Antibody replacements at the surface of a phage tail assembly protein

A glutamine on one of the target's helices meets three heavy-chain residues of the starting antibody Fv, with charged and hydrophobic patches making up much of the remaining site. The target is a phage tail assembly protein from Pseudomonadota.

Target sequence: MSMTAKNDLKPKTDKPSVDLEVPLNTPSGVVNTITFRRGKAKDMMAAQRIESDPARRELVLMTMLAEEKLTPEDLEELDLADLAEVQAAFQSLFLRSTRQRDAVGSEGAAG

Starting design: VH: QVQLVQSGAEVKKPGASVKVSCKAFGYSFSGRFIHWVRQAPGQGLEWVGWINPLKGDTNYAQKFQGRVTMTRDTSISTAYMELSRLRSDDTAVYYCARLSAASQALGIWGQGTMVTVSS VL: DIQMTQSPSSVSASVGDRVTIACRASESLDSFLNWYQQRPGKAPQLLIYAADILESGVPSRFSGSGSGTDFTLTINSLQPEDFATYYCQQIVEYPVTFGGGTKLEIK

The two are predicted to dock like this:
């Protein structure tokens, strides 16, 4: 049954990751993948305290949620296509993951 | 300057379709979700759905499932919302809005498109 | 779906007054509650996010508080430009939902 395909897939919003087309060279090593943990309100509060510039605050928050050891300056070196992927992945990090699974009908209808 | 600019007002008859456009300026269009929110005259805000411009995937409020289609053209940084089988209670201002990553809130809004459905 | 209930639905106040607007969610939001201001004839504008963080450019007379299910927006020393409708919003799960709005009118 086509609905059982869900058994082979994990929800992408729990721990989304982006495989970089252009790896980042950082002081801590080469980063080929950026993996995000789920965001919490305290992360936003911490980012607000660290960075007053709204544009740079996004980069700070991304480094806080990334599992890889990154700085805002490392993220400034992302290839533009990779940045678009990272930004898209980032926009789902504060959602409750169980509600995302119920959107299977939307994907089927988009066909 | 980051902004969203929407197409002009539309007058439609019941049963017709409308397609509203939302053109983005001043940022990387593909990296940010576009949400659509409507507001009937004198009423509150109602979420219609979102589109991910990078991948084209969507999420619609159940109320609109089967009647709404959200698309985009990344080459011109434009998102679209099409609503079919219009009814008089679809009369509303339709807004596009961009999710702001640092706030996880709708930080940038288009000016709105009035859609009037009358016989 | 998470229902958002605002009160009051409208309030009359004078320039210089202090106004408090309440928002209640049917499920805990932790602190993920946003506030929007909508002036007549204009699009909504983000005012506060994460319950109490002011968006860039928002005057300090605005403040937010709360967590869980109960949140408030406070406007100290109302100015003429503050007469608008205010909406709370959650985006912790789909569908995204807004409160019914609180219309702040000049007395």
């Amino acid at each position: 049954m086509s609905m059982t395909a869900k058994n082979d897939l994990k929800p992408k919003t729990d721990k989304p990751s982006v495989d970089l087309e252009v790896p980042l060279n950082t002081p801590s090593g080469v980063v080929n993948t950026i993996t995000f943990r789920r965001g919490k309100a305290k992360d936003m509060m911490a980012a607000q305290r660290i960075e007053s510039d709204p544009a740079r605050r996004e980069l700070v928050l991304m480094t806080m949620l990334a599992e890889e050891k990154l700085t805002p300056e490392d993220l400034e070196e992302l290839d533009l296509a990779d940045l678009a992927e990272v930004q898209a992945a980032f926009q789902s990090l504060f959602l409750r993951s169980t509600r995302q699974r119920d959107a299977v009908g939307s994907e089927g209808a988009a066909g | 300057q980051v902004q969203l600019v929407q197409s002009g007002a539309e007058v439609k008859k019941p049963g017709a379709s409308v397609k509203v456009s939302c053109k983005a300026f001043g940022y990387s269009f593909s990296g940010r979700f576009i949400h659509w929110v409507r507001q009937a005259p004198g009423q509150g805000l109602e979420w219609v759905g979102w589109i991910n411009p990078l991948k084209g995937d969507t999420n619609y409020a159940q109320k609109f499932q089967g009647r709404v289609t959200m698309t985009r053209d990344t080459s011109i940084s434009t998102a679209y919302m099409e609503l079919s089988r219009l009814r008089s209670d679809d009369t509303a201002v339709y807004y596009c809005a961009r999710l702001s990553a640092a706030s996880q809130a709708l930080g940038i809004w288009g000016q709105g498109t009035m859609v009037t459905v009358s016989s | 779906d998470i229902q958002m209930t605002q009160s009051p639905s409208s309030v009359s106040a004078s320039v210089g007054d202090r106004v408090t607007i309440a928002c209640r969610a049917s499920e805990s939001l932790d602190s993920f509650l946003n506030w929007y201001q909508q002036r007549p004839g204009k699009a909504p504008q983000l005012l506060i996010y994460a319950a109490d963080i002011l968006e860039s450019g928002v005057p300090s007379r605005f403040s937010g508080s709360g967590s869980g299910t109960d949140f408030t927006l406070t406007i100290n020393s109302l100015q003429p430009e503050d007469f608008a409708t205010y909406y709370c919003q959650q985006i912790v799960e789909y569908p995204v939902t807004f409160g019914g709005g609180t219309k702040l009118e000049i007395k």

All structures and binding effects described here are computed, and none has been measured. Residues are numbered sequentially along each chain, not by an antibody scheme. Each trial is compared with the working design, the best variant up to that point.

1. What does heavy A101->L do in CDR-H3? Predicted affinity is higher, and the replacement is kept. Alanine rests against target E58 and F90, while leucine holds both and also reaches Q87 and Q91, probably using room that alanine leaves empty. Elsewhere, heavy K55 gains a salt bridge to target E85.

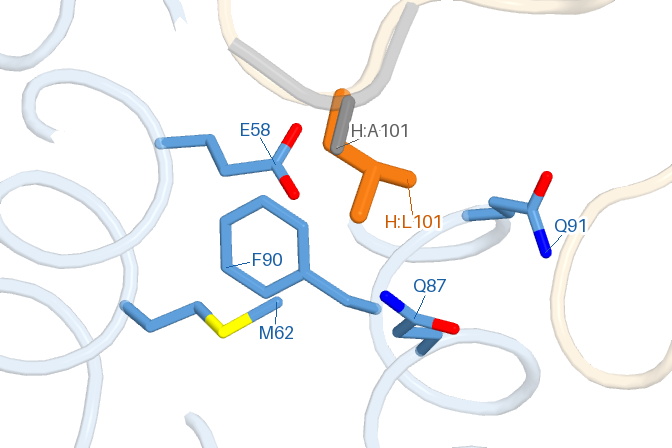
Heavy A101->L, with the old side chain in gray, the new one in orange and target E58, Q87, F90 and Q91 in blue. The close-ups each come from a single predicted structure, whose polar contacts are dashed; only those that persist from model to model count as bonds in the text.

2. How does heavy D57->N fare in CDR-H2? Computed binding goes up, so asparagine joins the working design. Aspartate has no steady partner on the target, whereas asparagine hydrogen-bonds to the backbone of target A103 and V104. The likely reason is that an amide can donate hydrogen bonds, which a carboxylate cannot. Heavy F33 and W50 also settle against target V104.

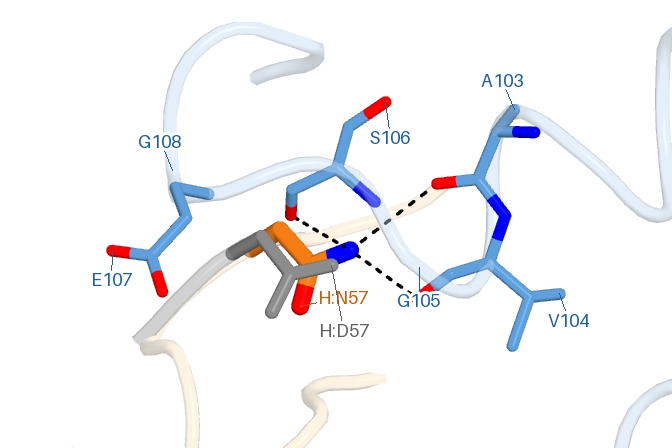
Heavy D57->N beside target A103 through G108.

3. What follows from heavy A102->V in CDR-H3? It is expected to reduce affinity sharply, and alanine stays. Alanine lies against target R57 and E58, but valine touches only R57. A branched side chain may be too bulky to sit so close to this helix.

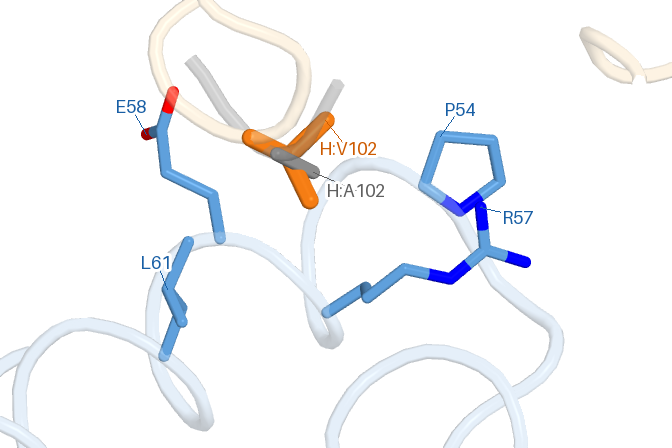
Heavy A102->V with target P54, R57, E58 and L61.

4. What happens with heavy N57->R in CDR-H2? The variant scores far below the working design and is set aside. Asparagine's hydrogen bonds to the backbone of target A103 and V104 vanish, and arginine finds no lasting contact. Arginine is also a donor, but it is probably too long to use the same backbone groups.

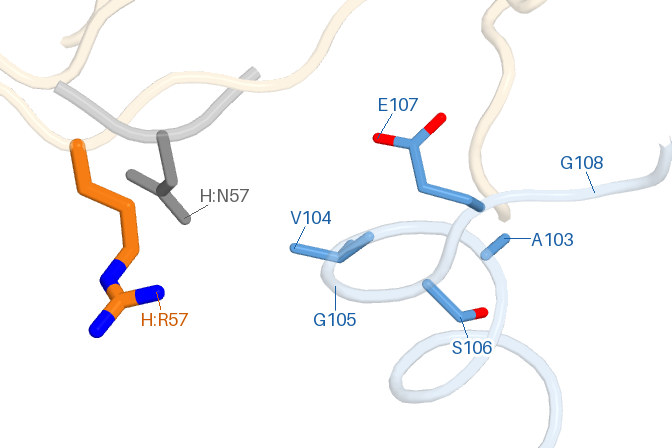
Heavy N57->R near target A103 through G108.

5. What comes of pairing heavy L101->E in CDR-H3 with light F32->M in CDR-L1? Together they are expected to enhance affinity, and both are carried forward. Glutamate keeps target E58 but trades Q87, F90 and Q91 for P54 and A55, while neighboring heavy A102 gains a backbone hydrogen bond to target E58. Methionine retains the ring's hydrophobic partners, target A41, M44 and F94, and gives up K40. Since the replacements arrive together, neither can be credited alone.

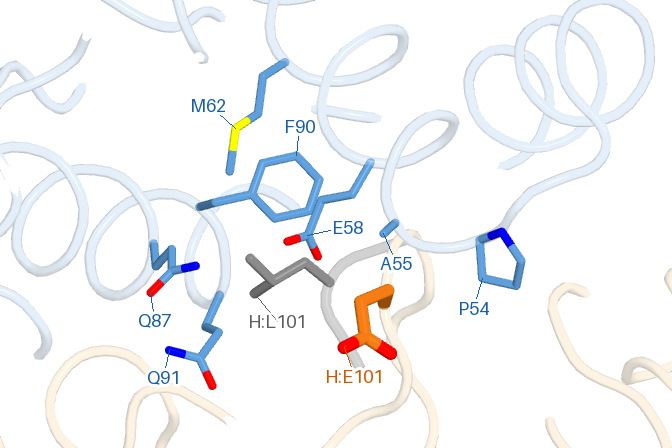
Heavy L101->E among target P54, A55, E58, Q87, F90 and Q91.

6. How does CDR-H1 respond to heavy R32->Y? Computed binding goes down steeply, so arginine remains. Arginine forms a salt bridge with target E58, which neutral tyrosine cannot supply. The variant cannot be placed reliably on the target, so the lost charge pair is only an inferred cause.

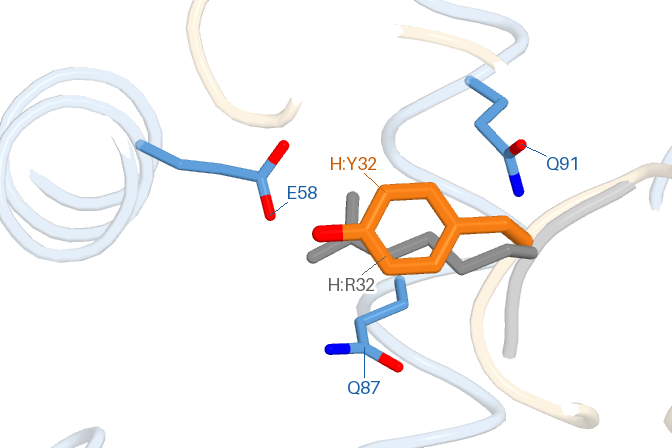
Heavy R32->Y, laid onto the working design's pose, with target E58, Q87 and Q91.

7. What is the effect of light Y94->P in CDR-L3? Predicted affinity is lower, and tyrosine is retained. Tyrosine contacts target L95 and Q100 and hydrogen-bonds to Q100 through its backbone. Proline still touches Q100 but loses the rest, plausibly because it has neither an aromatic ring nor a backbone NH.

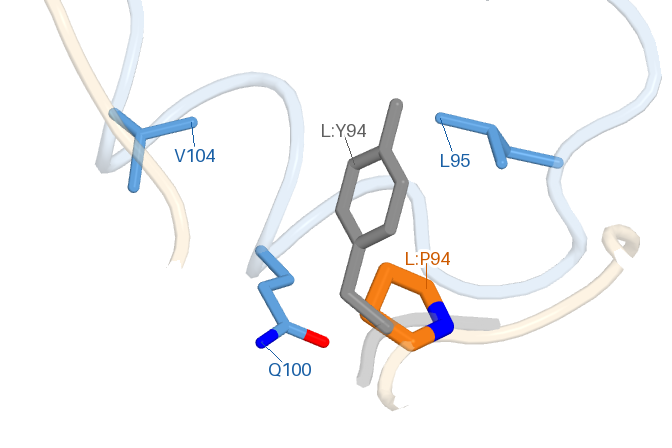
Light Y94->P beside target L95, Q100 and V104.

8. Where does heavy K55->L in CDR-H2 leave the design? It scores far below the working design and is dropped. Lysine pairs with target E85, hydrogen-bonds to the backbone of G105 and lies against E107. The leucine variant has no dependable modelled arrangement, but a hydrocarbon side chain seems a poor match for this acidic patch.

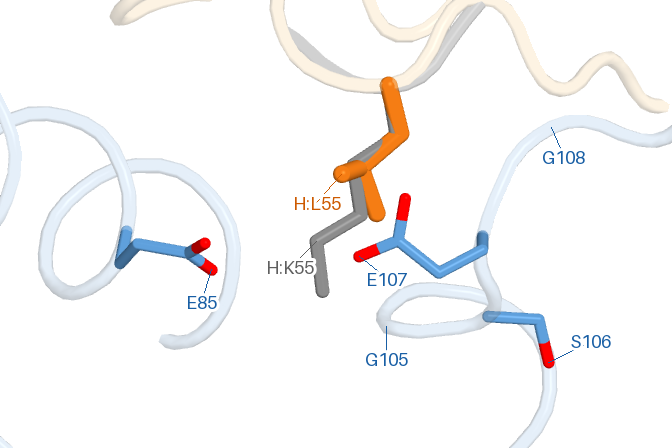
Heavy K55->L, laid onto the working design's pose, with target E85, G105 and E107.

9. What about heavy F33->I in CDR-H1? This is expected to hurt considerably, and phenylalanine stays. Phenylalanine spans target A88, Q91 and V104, and its backbone hydrogen-bonds to Q91. Isoleucine only grazes Q91, and heavy W50 loses target V104 as well. The broad ring appears to bridge two target segments in a way that a compact branch cannot.

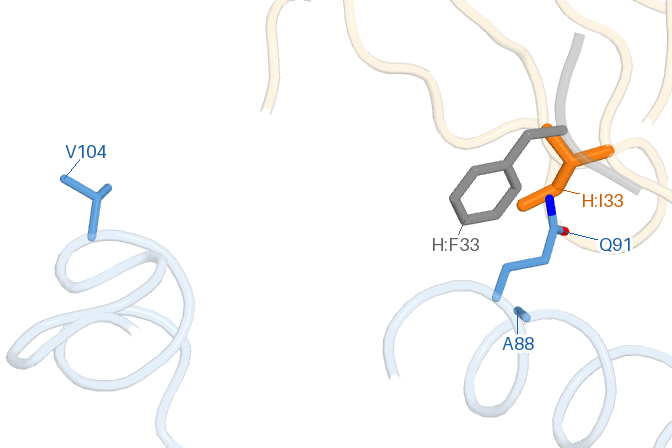
Heavy F33->I with target A88, Q91 and V104.

10. How does heavy E101->M in CDR-H3 compare? Predicted affinity is much lower, so glutamate is kept. Methionine holds target E58 but leaves P54 and A55 for M62, Q87 and F90, while heavy K55 and N57 lose hydrogen bonds to the target backbone. Although leucine improves on alanine here, hydrophobic packing alone does not seem to be what this position favors.

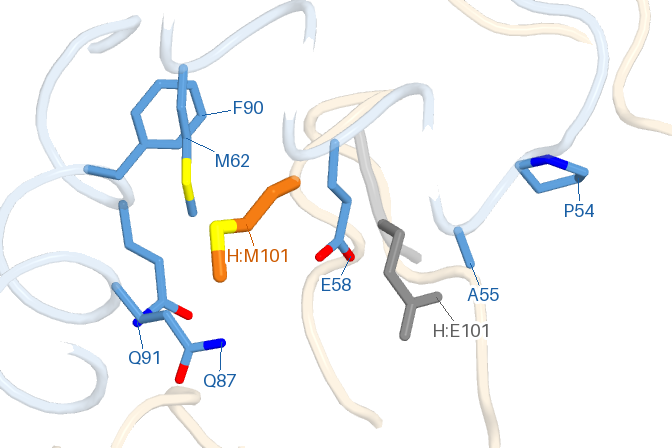
Heavy E101->M among target P54, A55, E58, M62, Q87 and F90.

11. What does heavy G31->A bring to CDR-H1? Computed binding goes down markedly, and glycine remains. Alanine keeps the backbone hydrogen bond to target Q91 and adds contact with A84 and Q87, yet heavy F33 and W50 both lose target V104. The extra methyl group may shift the loop enough to disturb packing nearby.

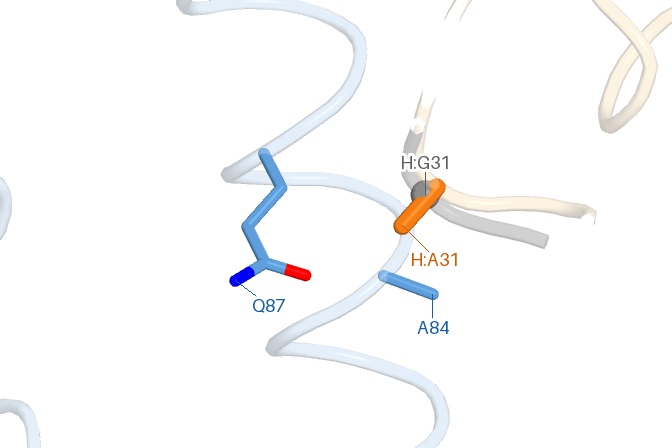
Heavy G31->A next to target A84 and Q87.

12. What results from heavy R32->Q in CDR-H1? It is expected to reduce affinity greatly and is not adopted. Glutamine is polar but lacks the charge behind arginine's salt bridge to target E58, and no trustworthy placement emerges. Taken with tyrosine, this suggests that the positive charge matters.

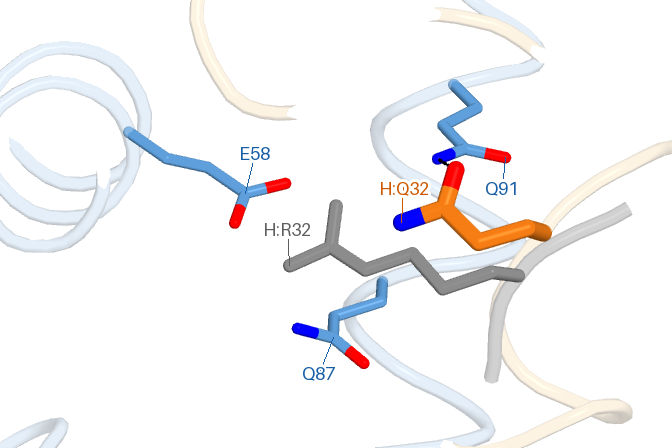
Heavy R32->Q, laid onto the working design's pose, with target E58, Q87 and Q91.

13. How does heavy F33->M in CDR-H1 turn out? The variant scores below the working design, which keeps its ring. Methionine preserves the backbone hydrogen bond to target Q91 but not the packing against A88, Q91 and V104. That surviving bond may explain why it costs less than isoleucine.

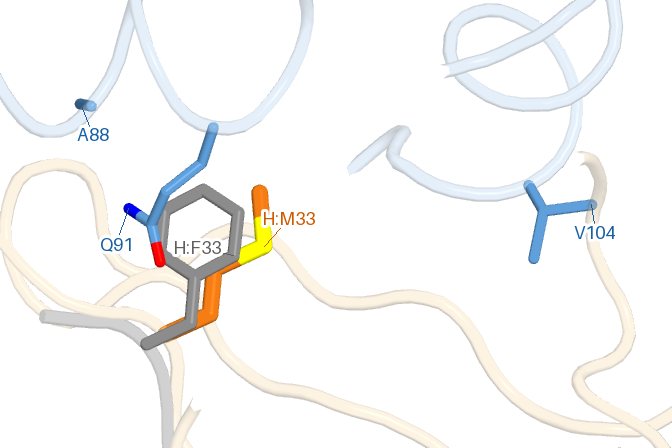
Heavy F33->M beside target A88, Q91 and V104.

14. What does light V92->Y do in CDR-L3? Predicted affinity is about the same, and valine stays. Both residues make a backbone-to-backbone hydrogen bond with target R96, and tyrosine also leans on L95 and R96. That added packing may be offset by losses elsewhere, including the salt bridge from heavy K55 to target E85.

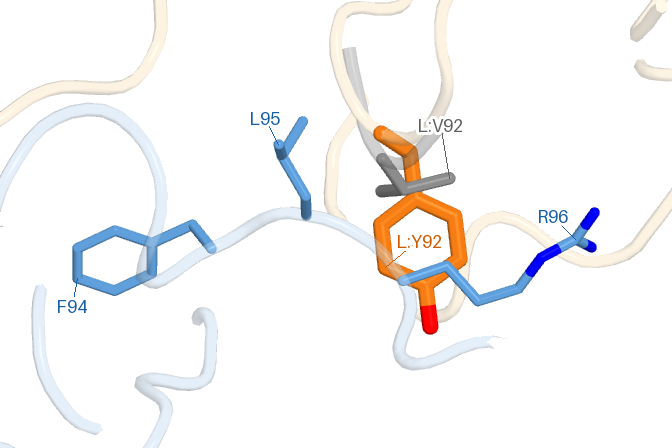
Light V92->Y with target F94, L95 and R96.

15. What happens when heavy R32->L and heavy F33->Q are combined in CDR-H1? Computed binding goes far down, and neither is kept. The pair removes the charge facing target E58 and the ring covering A88, Q91 and V104. The modelled complex is too uncertain to show new contacts, and the loss cannot be divided between the two replacements.

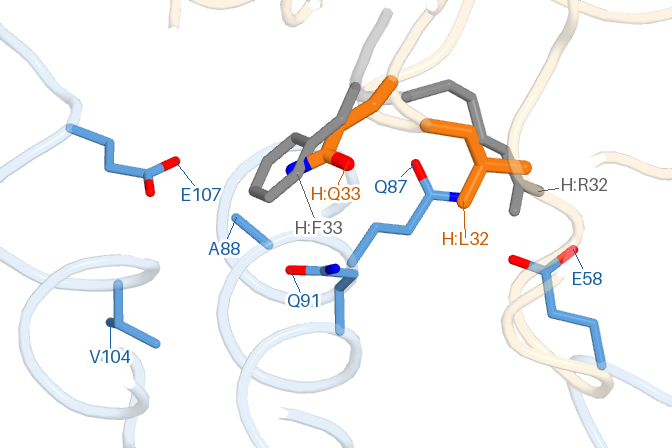
Heavy R32->L and F33->Q with target E58, A88, Q91 and V104.

16. What is the outcome of heavy N57->L in CDR-H2? It is expected to hurt, so asparagine remains. In the working design, asparagine hydrogen-bonds to the backbone of target A103, V104 and S106, whereas leucine makes no stable contact. Their sizes are similar, which points to the amide as the useful feature.

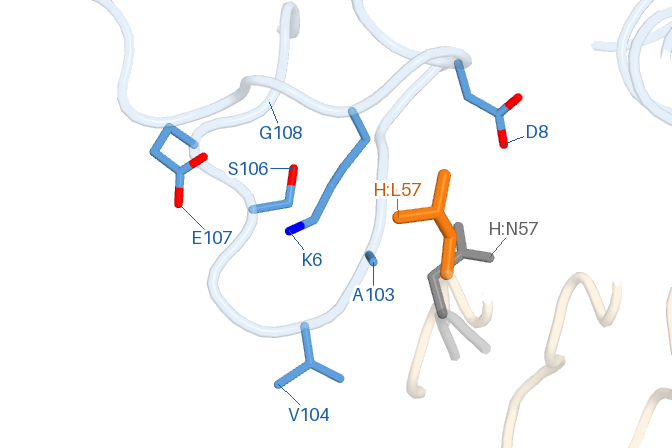
Heavy N57->L near target A103, V104 and S106.

The best design overall is the one from trial 5, which differs from the start by heavy D57->N, heavy A101->E and light F32->M. Its predicted affinity is far higher than that of the start, and its interface is modelled with confidence.

Final design: VH: QVQLVQSGAEVKKPGASVKVSCKAFGYSFSGRFIHWVRQAPGQGLEWVGWINPLKGNTNYAQKFQGRVTMTRDTSISTAYMELSRLRSDDTAVYYCARLSEASQALGIWGQGTMVTVSS VL: DIQMTQSPSSVSASVGDRVTIACRASESLDSMLNWYQQRPGKAPQLLIYAADILESGVPSRFSGSGSGTDFTLTINSLQPEDFATYYCQQIVEYPVTFGGGTKLEIK

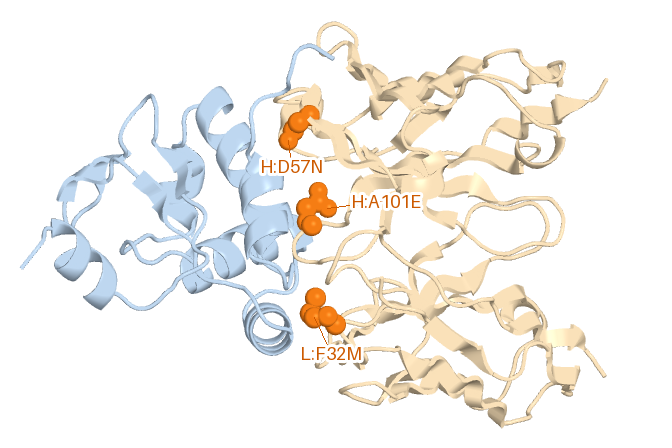
The whole final complex, with the target in pale blue, the binder in pale orange and the side chains that differ from the start as orange spheres.

Against this target, the predictions favor positive side chains opposite two glutamates: heavy R32 for target E58 and heavy K55 for target E85. They also favor an aromatic ring at heavy 33, across target A88, Q91 and V104, and a short amide at heavy 57 for the backbone around target V104. Heavy 31 and 102 do best when small, as glycine and alanine. At heavy 101, glutamate beside target P54 and A55 is preferred to methionine.

On the light chain, the predictions favor Y94 over proline against target L95 and Q100. Light M32 covers the hydrophobic patch of target A41, M44 and F94, though its own contribution is untested, and light 92, which bonds through its backbone, accepts valine or tyrosine. The predictions argue against removing the paired positive charges, giving up the rings at heavy 33 and light 94, or enlarging the small residues, since a contact gained in one place can come with losses across the interface.